# Shaping a minibinder for ornithine aminotransferase

Target, ornithine aminotransferase from Pentapetalae: MHKLSLDISQFYRSAQLGQELRHHLLKIQQQYPNYIREVQGRGLFNAVELNSKNLCPISAYDICLQLKERVLAKPTHDTIIRLTPPLSISLDELQEASKALSDVLEHDLPKMQKAKPEHVSPTSSNICDRCIE

Starting binder, 82 residues: QNLSEEEKEMELMLKYYLIYVAEARELMKSGKYSYEEIAEIVANRGYEIGKELHANADSEEEVEDYGEDYAELGKQAVEVAQ

This is the structural model for those sequences.
């Protein structure tokens, strides 16, 4: 197989994985509409906009830490998680990554909210700006 | 043919992905740069090109999002170039 042909094949595999990921993210949004405001994406790349009011005090960064490194996720503006699966990811691993997001929202998020300092007392300025929405 | 907006964007991404792969291979062949340096060079080029290609987007945030997408495209191209 020629190098150009392999390069093109890898691009379309990445595009297919991006579409599969978007499909899974839309299903997760249907399950957790209070936490996921919007599923966004163009071509290969996907993002999830969080409903920060319902997640307070948990940020996109906190969720990304909880997702572990197999989900190539980056927080943006504390409210958006950008998702770019590695080119080597299998379809089974993609399903596992999608399930990891679902599990974090279902099982870990309540524990994380309880473990972080609650909304500020009058003597502290720890109010989460995202809670104002 | 009448391509959807998404299909047009995918064709544009493919065009620049292939340019970035070729660029990364030339940089690797030069022997002057580490993998990380090449990834940064190509990602930064992708960022600027993505913003330029979509300068007419509805908001500065959308232009920035395109820049970030094309930077990631560049990083994927460098991974493939190995």
């Amino acid at each position: 197989m020629h190098k150009l042909s392999l390069d093109i094949s890898q691009f379309y595999r990445s595009a297919q994985l991006g579409q599969e990921l978007r499909h899974h993210l839309l299903k997760i949004q249907q399950q957790y509409p209070n936490y996921i405001r919007e599923v966004q994406g163009r071509g290969l790349f996907n993002a999830v906009e969080l409903n920060s009011k319902n997640l307070c005090p948990i940020s996109a960064y906190d969720i990304c830490l909880q997702l572990k490194e197999r989900v190539l996720a980056k927080p943006t503006h504390d409210t958006i998680i950008r998702l770019t699966p590695p080119l080597s990811i299998s379809l089974d691993e993609l399903q596992e990554a999608s399930k990891a997001l679902s599990d974090v929202l279902e099982h870990d998020l309540p524990k994380m909210q309880k473990a972080k300092p609650e909304h500020v007392s009058p003597t502290s300025s720890n109010i989460c700006d995202r809670c104002i929405e | 043919q009448n391509l959807s907006e998404e299909e047009k964007e995918m064709e544009l991404m493919l065009k620049y992905y292939l340019i970035y792969v070729a660029e990364a291979r030339e940089l690797m062949k030069s022997g002057k740069y580490s993998y990380e340096e090449i990834a940064e060079i190509v990602a930064n080029r992708g960022y600027e090109i993505g913003k330029e290609l979509h300068a007419n987007a509805d908001s500065e945030e959308e232009v920035e999002d395109y820049g970030e997408d094309y930077a990631e495209l560049g990083k994927q191209a460098v991974e493939v170039a190995q």

The target's site combines a helical face (Lys3 to Ala15) with strands and loops carrying Arg42, Phe45, Lys74, Arg82 and Leu87. The binder meets it with helices 1 and 3. Nothing here is measured in a lab: every structure and outcome is a computed prediction.

## 1. Y17K and E79G

The binder's Tyr17 lies against the target's Asp7 and Phe11 and hydrogen-bonds to the Asp7 backbone, while the binder's Glu79 grazes target Leu87. Do Y17K and E79G make the binder less effective?

Result: Yes, predicted binding is far weaker. No reliable pose emerges. Lysine has no ring to offer target Phe11, and glycine may loosen helix 3.

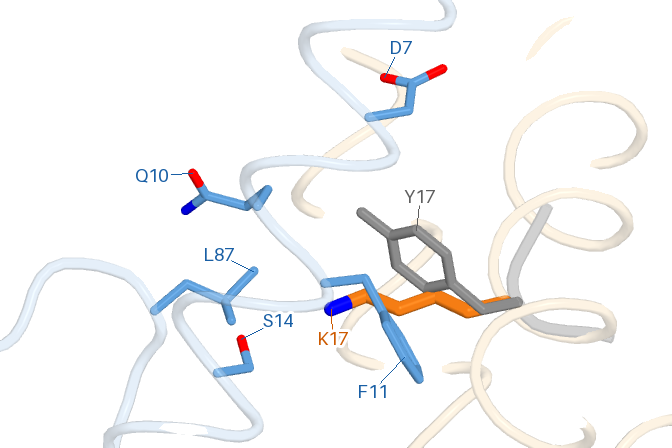
Y17K overlaid on the earlier pose near target Asp7 and Phe11, with old side chains gray, new ones orange and target residues blue. The close-ups each come from a single predicted structure, whose polar contacts are dashed; the description keeps to bonds found in a majority of the models.

## 2. R25Y and D69F

Binder Arg25 forms a salt bridge with target Asp7. Binder Asp69 forms one with target Arg82 and rests on Phe45. Would R25Y and D69F change binding?

Result: Yes, it is modelled as weaker. The binder's placement becomes uncertain, plausibly because both substitutions remove a charge that complements the target.

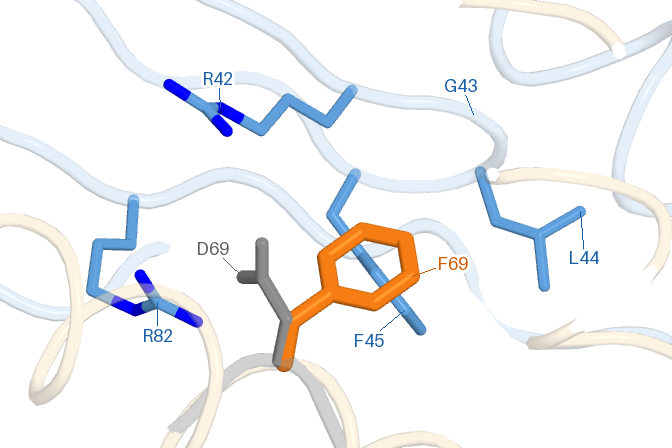
D69F overlaid on the earlier pose, near target Phe45 and Arg82.

## 3. Y17S and E62Y

Binder Tyr17 covers target Asp7 and Phe11, and binder Glu62 pairs with target Arg42. Would Y17S and E62Y disrupt binding?

Result: Yes, severely, the prediction says. There is no dependable pose. Serine keeps a hydroxyl but probably lacks tyrosine's reach and surface, although the charge removed at 62 could also matter.

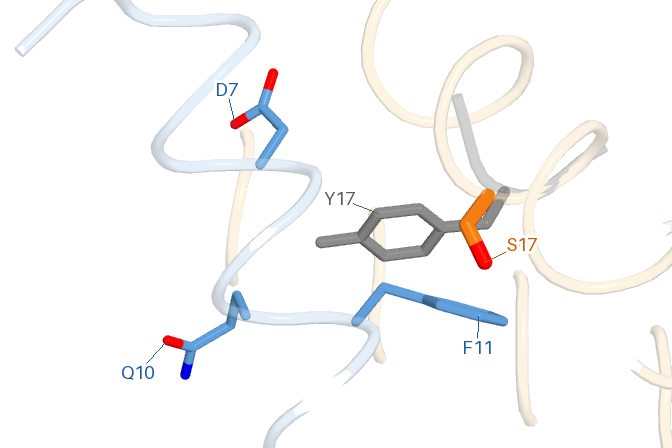
Y17S overlaid on the earlier pose, near target Asp7 and Phe11.

## 4. L14Y, L18F, V21S and E79V

Binder Leu14 sits against target Phe11 and Tyr12, and binder Leu18 against target Leu4 and Ile8. The binder's Val21 and Glu79 only brush target Asp7 and Leu87, respectively. Does this variant bind less effectively?

Result: Yes, much less, as computed. The complex has no clear arrangement. Rigid rings may crowd the target helix where leucines fit.

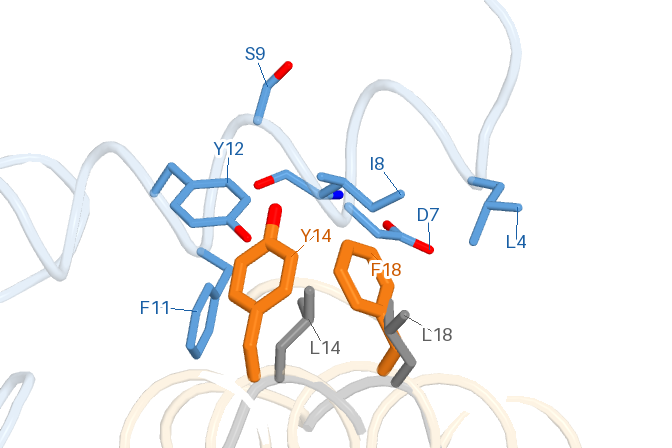
L14Y and L18F overlaid on the earlier pose, near target Leu4, Ile8, Phe11 and Tyr12.

## 5. V21A and D69F

Binder Val21 skims target Asp7, and binder Asp69 meets target Phe45 and Arg82. Would V21A with D69F bind any differently from the current lead, still the starting design?

Result: Yes, more weakly in the model. Binder Phe69 still touches target Phe45 but cannot pair with Arg82, and binder Tyr17 loses its hydrogen bond. Both variants containing D69F fall behind, suggesting that the acid is useful.

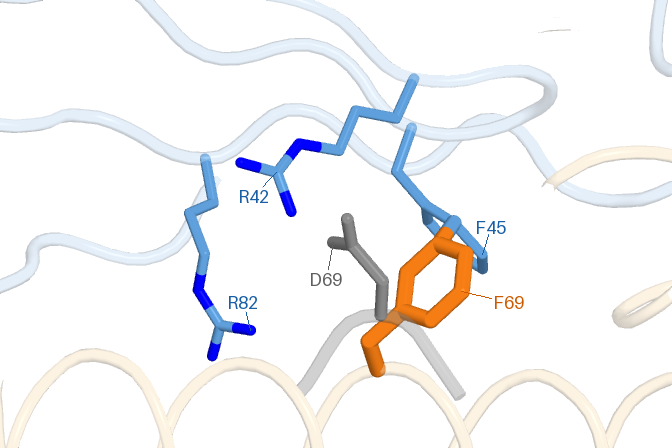
D69F beside target Arg42, Phe45 and Arg82.

## 6. M10R, R25K, E72Q and V80Y

Binder Met10 nestles among target Phe11, Ala15, Gly43 and Leu44. The binder's Arg25 pairs with target Asp7, its Glu72 with target Lys74, and its Val80 touches target Gln10. Would these substitutions disrupt binding?

Result: Yes, predicted binding declines. On the binder, Lys25 keeps its salt bridge and Tyr80 hydrogen-bonds to target Asp7. However, Arg10 leaves target Phe11 and Ala15, and neutral Gln72 forfeits the salt bridge. Those losses likely outweigh the gain.

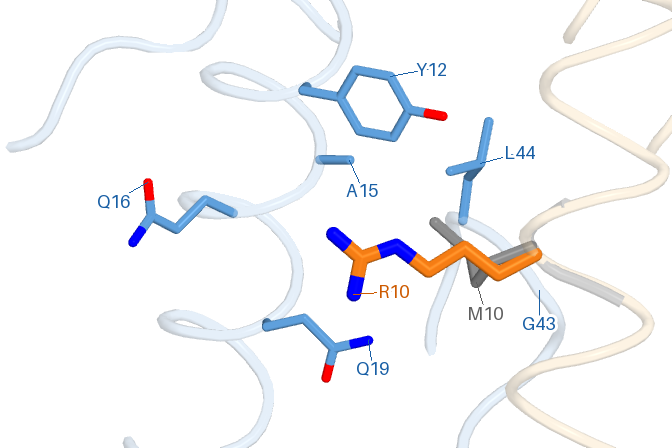
M10R near target Ala15, Gly43 and Leu44, with the old binder overlaid on the new pose.

## 7. E68Y and E72D

Binder Glu68 pairs with target Arg82. Binder Glu72 pairs with target Lys74 and lies against Phe45 and Thr84. Do E68Y and E72D make the binder less effective?

Result: No, it is predicted to be more effective, and this variant becomes the current lead. Binder Tyr68 lies against target Thr76 and Arg82, with a backbone hydrogen bond to the latter. Binder Asp72 bridges target Lys74 and Arg82 and hydrogen-bonds to Thr84. The shorter acid seems to take over the charge pairing while the ring adds surface.

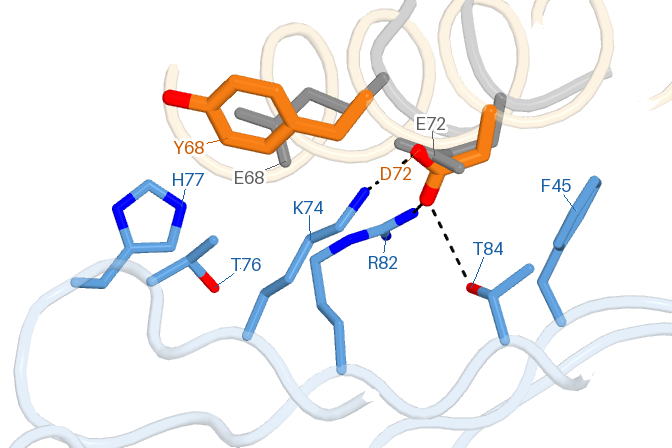
E68Y and E72D beside target Lys74, Thr76, Arg82 and Thr84.

## 8. L14K and E79V

Binder Leu14 contacts target Phe11 and Tyr12, while binder Glu79 skirts target Pro86 to Ser88. Would L14K and E79V alter binding?

Result: Yes, it is expected to weaken. Binder Lys14 keeps both neighbours and adds a hydrogen bond to target Tyr12, while binder Val79 makes no lasting contact. Placing a charge on this hydrophobic patch may cost more than the bond repays.

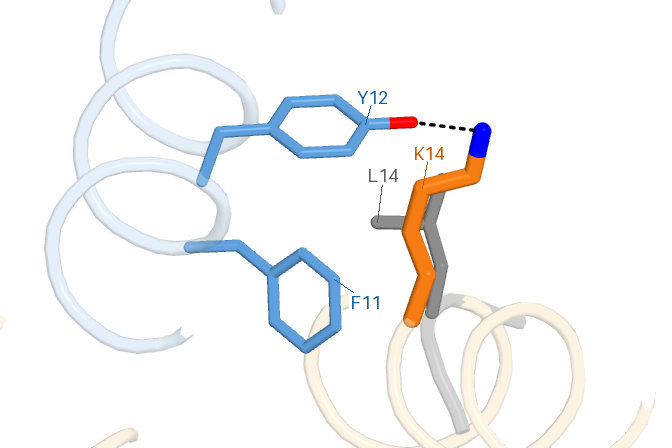
L14K beside target Phe11 and Tyr12.

## 9. L14F, Y17E, V21L and Y68F

The binder's Leu14, Tyr17 and Val21 face target Asp7, Phe11 and Tyr12, and its Tyr68 covers target Thr76 and Arg82. Would these substitutions disrupt binding?

Result: Yes, computed binding drops sharply. No trustworthy pose remains. Binder Glu17 is a likely contributor, replacing a ring with an acid beside the target's acidic Asp7.

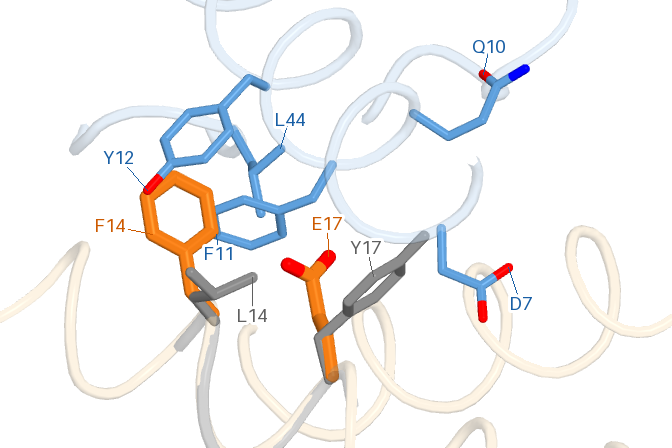
L14F and Y17E overlaid on the earlier pose, near target Asp7, Phe11 and Tyr12.

## 10. Y17L, Y66V, D69E and K75G

Binder Tyr17 meets target Asp7 and Phe11, and binder Tyr66 hydrogen-bonds to target Arg42. Binder Asp69 pairs with target Arg82, while binder Lys75 sits near the like-charged target Lys74. Is this variant less effective?

Result: Yes, far less, by prediction. Its pose is unresolved. Lysine, serine, glutamate and leucine at 17 all accompany large losses, so tyrosine's ring and hydroxyl may be needed together, though none of these substitutions is tested alone.

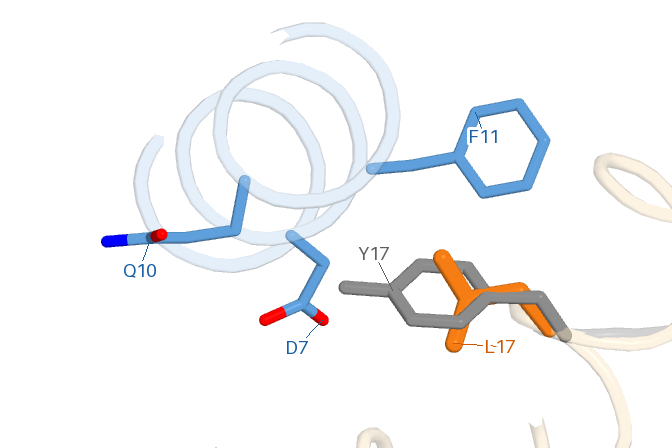
Y17L overlaid on the earlier pose, near target Asp7 and Phe11.

## 11. E6T and L14Y

Binder Glu6 lightly touches target Gln19, Arg42 and Gly43, and binder Leu14 rests on target Phe11 and Tyr12. Would E6T and L14Y bind differently from the current lead?

Result: Yes, far more weakly in the model. No convincing pose appears. Since position 6 is peripheral, suspicion falls on binder Tyr14: this patch seems to prefer a compact, nonpolar side chain.

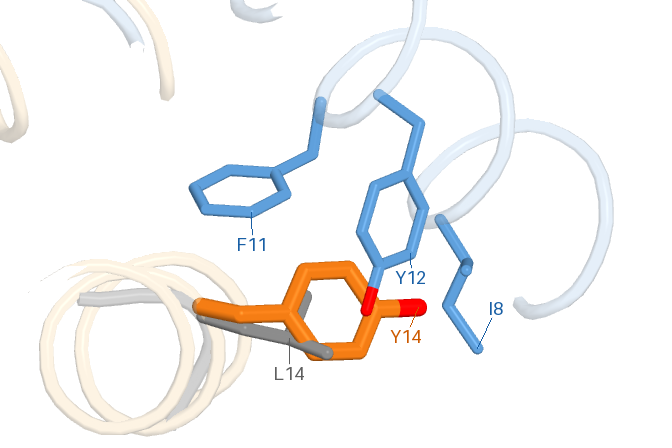
L14Y overlaid on the earlier pose, near target Ile8, Phe11 and Tyr12.

## 12. Q76M and E79Y

Binder Gln76 hydrogen-bonds to the backbone of target Pro85 and touches Leu87, which binder Glu79 only grazes. Would Q76M and E79Y disrupt binding?

Result: No, predicted binding improves, and both substitutions join the current lead. Binder Met76 and Tyr79 settle against target Leu87, and Met76 also reaches target Ser14. Covering the leucine with nonpolar surface apparently outweighs the lost hydrogen bond.

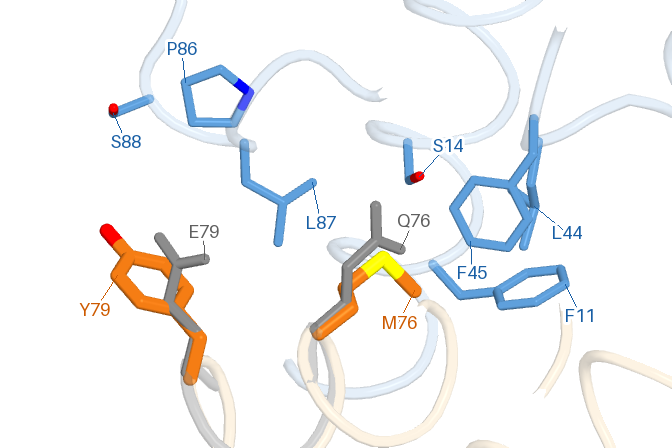
Q76M and E79Y beside target Ser14, Pro86 and Leu87.

## 13. A55T, D65E, D72E and M76Q

On the binder, Ala55 has no stable target contact, Asp65 hydrogen-bonds to target His77, Asp72 bridges target Lys74 and Arg82, and Met76 touches target Ser14 and Leu87. Do these substitutions reduce effectiveness?

Result: Yes, greatly, as modelled. Binder Glu65 trades target His77 for a salt bridge with Arg82, which binder Glu72 gives up. Binder Gln76 loses target Ser14. The longer acids may fit this polar surface poorly.

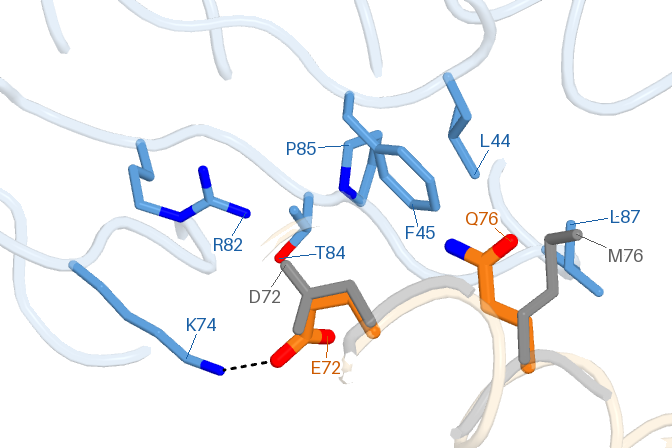
D72E and M76Q beside target Phe45, Lys74, Arg82 and Leu87.

## 14. E6S, A39V, V42I and E62A

In the current lead, binder Glu6 pairs with target Arg22, while binder Ala39, Val42 and Glu62 make no persistent target contact. Would this variant bind any differently?

Result: Yes, more strongly by prediction, so all four substitutions carry forward. Binder Ser6 and Ala62 just brush target Arg42, and binder Asp65 gains a hydrogen bond to target Thr76. The contacts do not fully explain the gain; larger side chains at 39 and 42 might firm up the binder's fold.

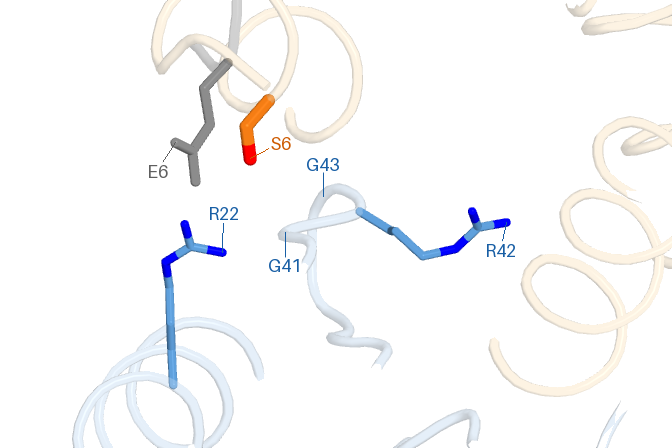
E6S near target Arg22, Gly41, Arg42 and Gly43.

## 15. H54Y, D65E, Y68E and D72E

On the binder, His54 has no regular target partner, Asp65 hydrogen-bonds to target Thr76 and His77, Tyr68 covers target Thr76 and Arg82, and Asp72 engages target Lys74, Arg82 and Thr84. Would these substitutions disrupt binding?

Result: Yes, the computed loss is large. Binder Glu68 pairs with target Lys74, but binder Glu65 and Glu72 lose the aspartates' polar bonds. Length appears to matter as well as charge.

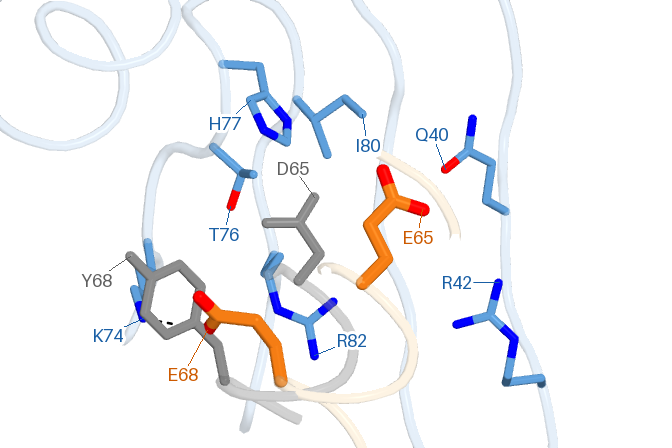
D65E and Y68E near target Lys74, Thr76, His77 and Arg82.

## 16. E9M and Y68M

Binder Glu9 touches target Gly43, and binder Tyr68 lies against target Thr76 and Arg82. Do E9M and Y68M make the binder less effective?

Result: Yes, predicted binding is weaker. Binder Met9 keeps its contact. Binder Met68 retains the backbone hydrogen bond but stops packing against target Arg82, and binder Asp65 loses its bond to target Thr76. A flat ring probably supports this region better.

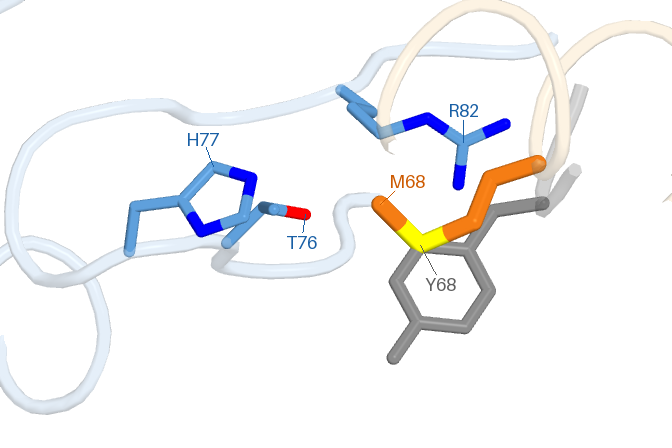
Y68M beside target Thr76, His77 and Arg82.

## What this target wants

The best design is variant 14, predicted to bind far better than the start. It carries E6S, A39V, V42I, E62A, E68Y, E72D, Q76M and E79Y.

Final binder: QNLSESEKEMELMLKYYLIYVAEARELMKSGKYSYEEIVEIIANRGYEIGKELHANADSEEAVEDYGYDYADLGKMAVYVAQ

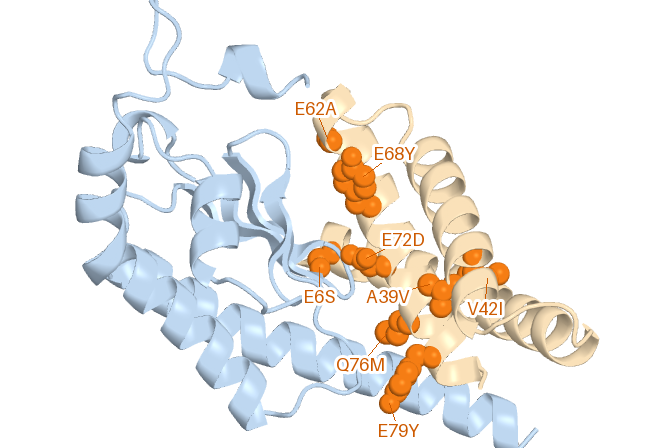
The final complex, with the target pale blue, the binder pale orange and side chains that differ from the start as orange spheres.

Substitutions always come in groups here, so individual preferences are inferences. On binder helix 1, the predictions favor Met10, Leu14 and Leu18 against the target's hydrophobic helical face, and especially Tyr17 at target Asp7 and Phe11. A positive charge at binder position 25 complements that aspartate.

On binder helix 3, they favor short acids: Asp65 for target Thr76 and His77, Asp69 for target Arg42 and Arg82, and Asp72 for target Lys74, Arg82 and Thr84. Binder Tyr68 adds a ring against target Arg82, while binder Met76 and Tyr79 cover target Leu87.

The predictions argue against replacing binder Tyr17, putting a ring or charge at 14, a charge at 10 or phenylalanine at 69, and lengthening the aspartates to glutamate.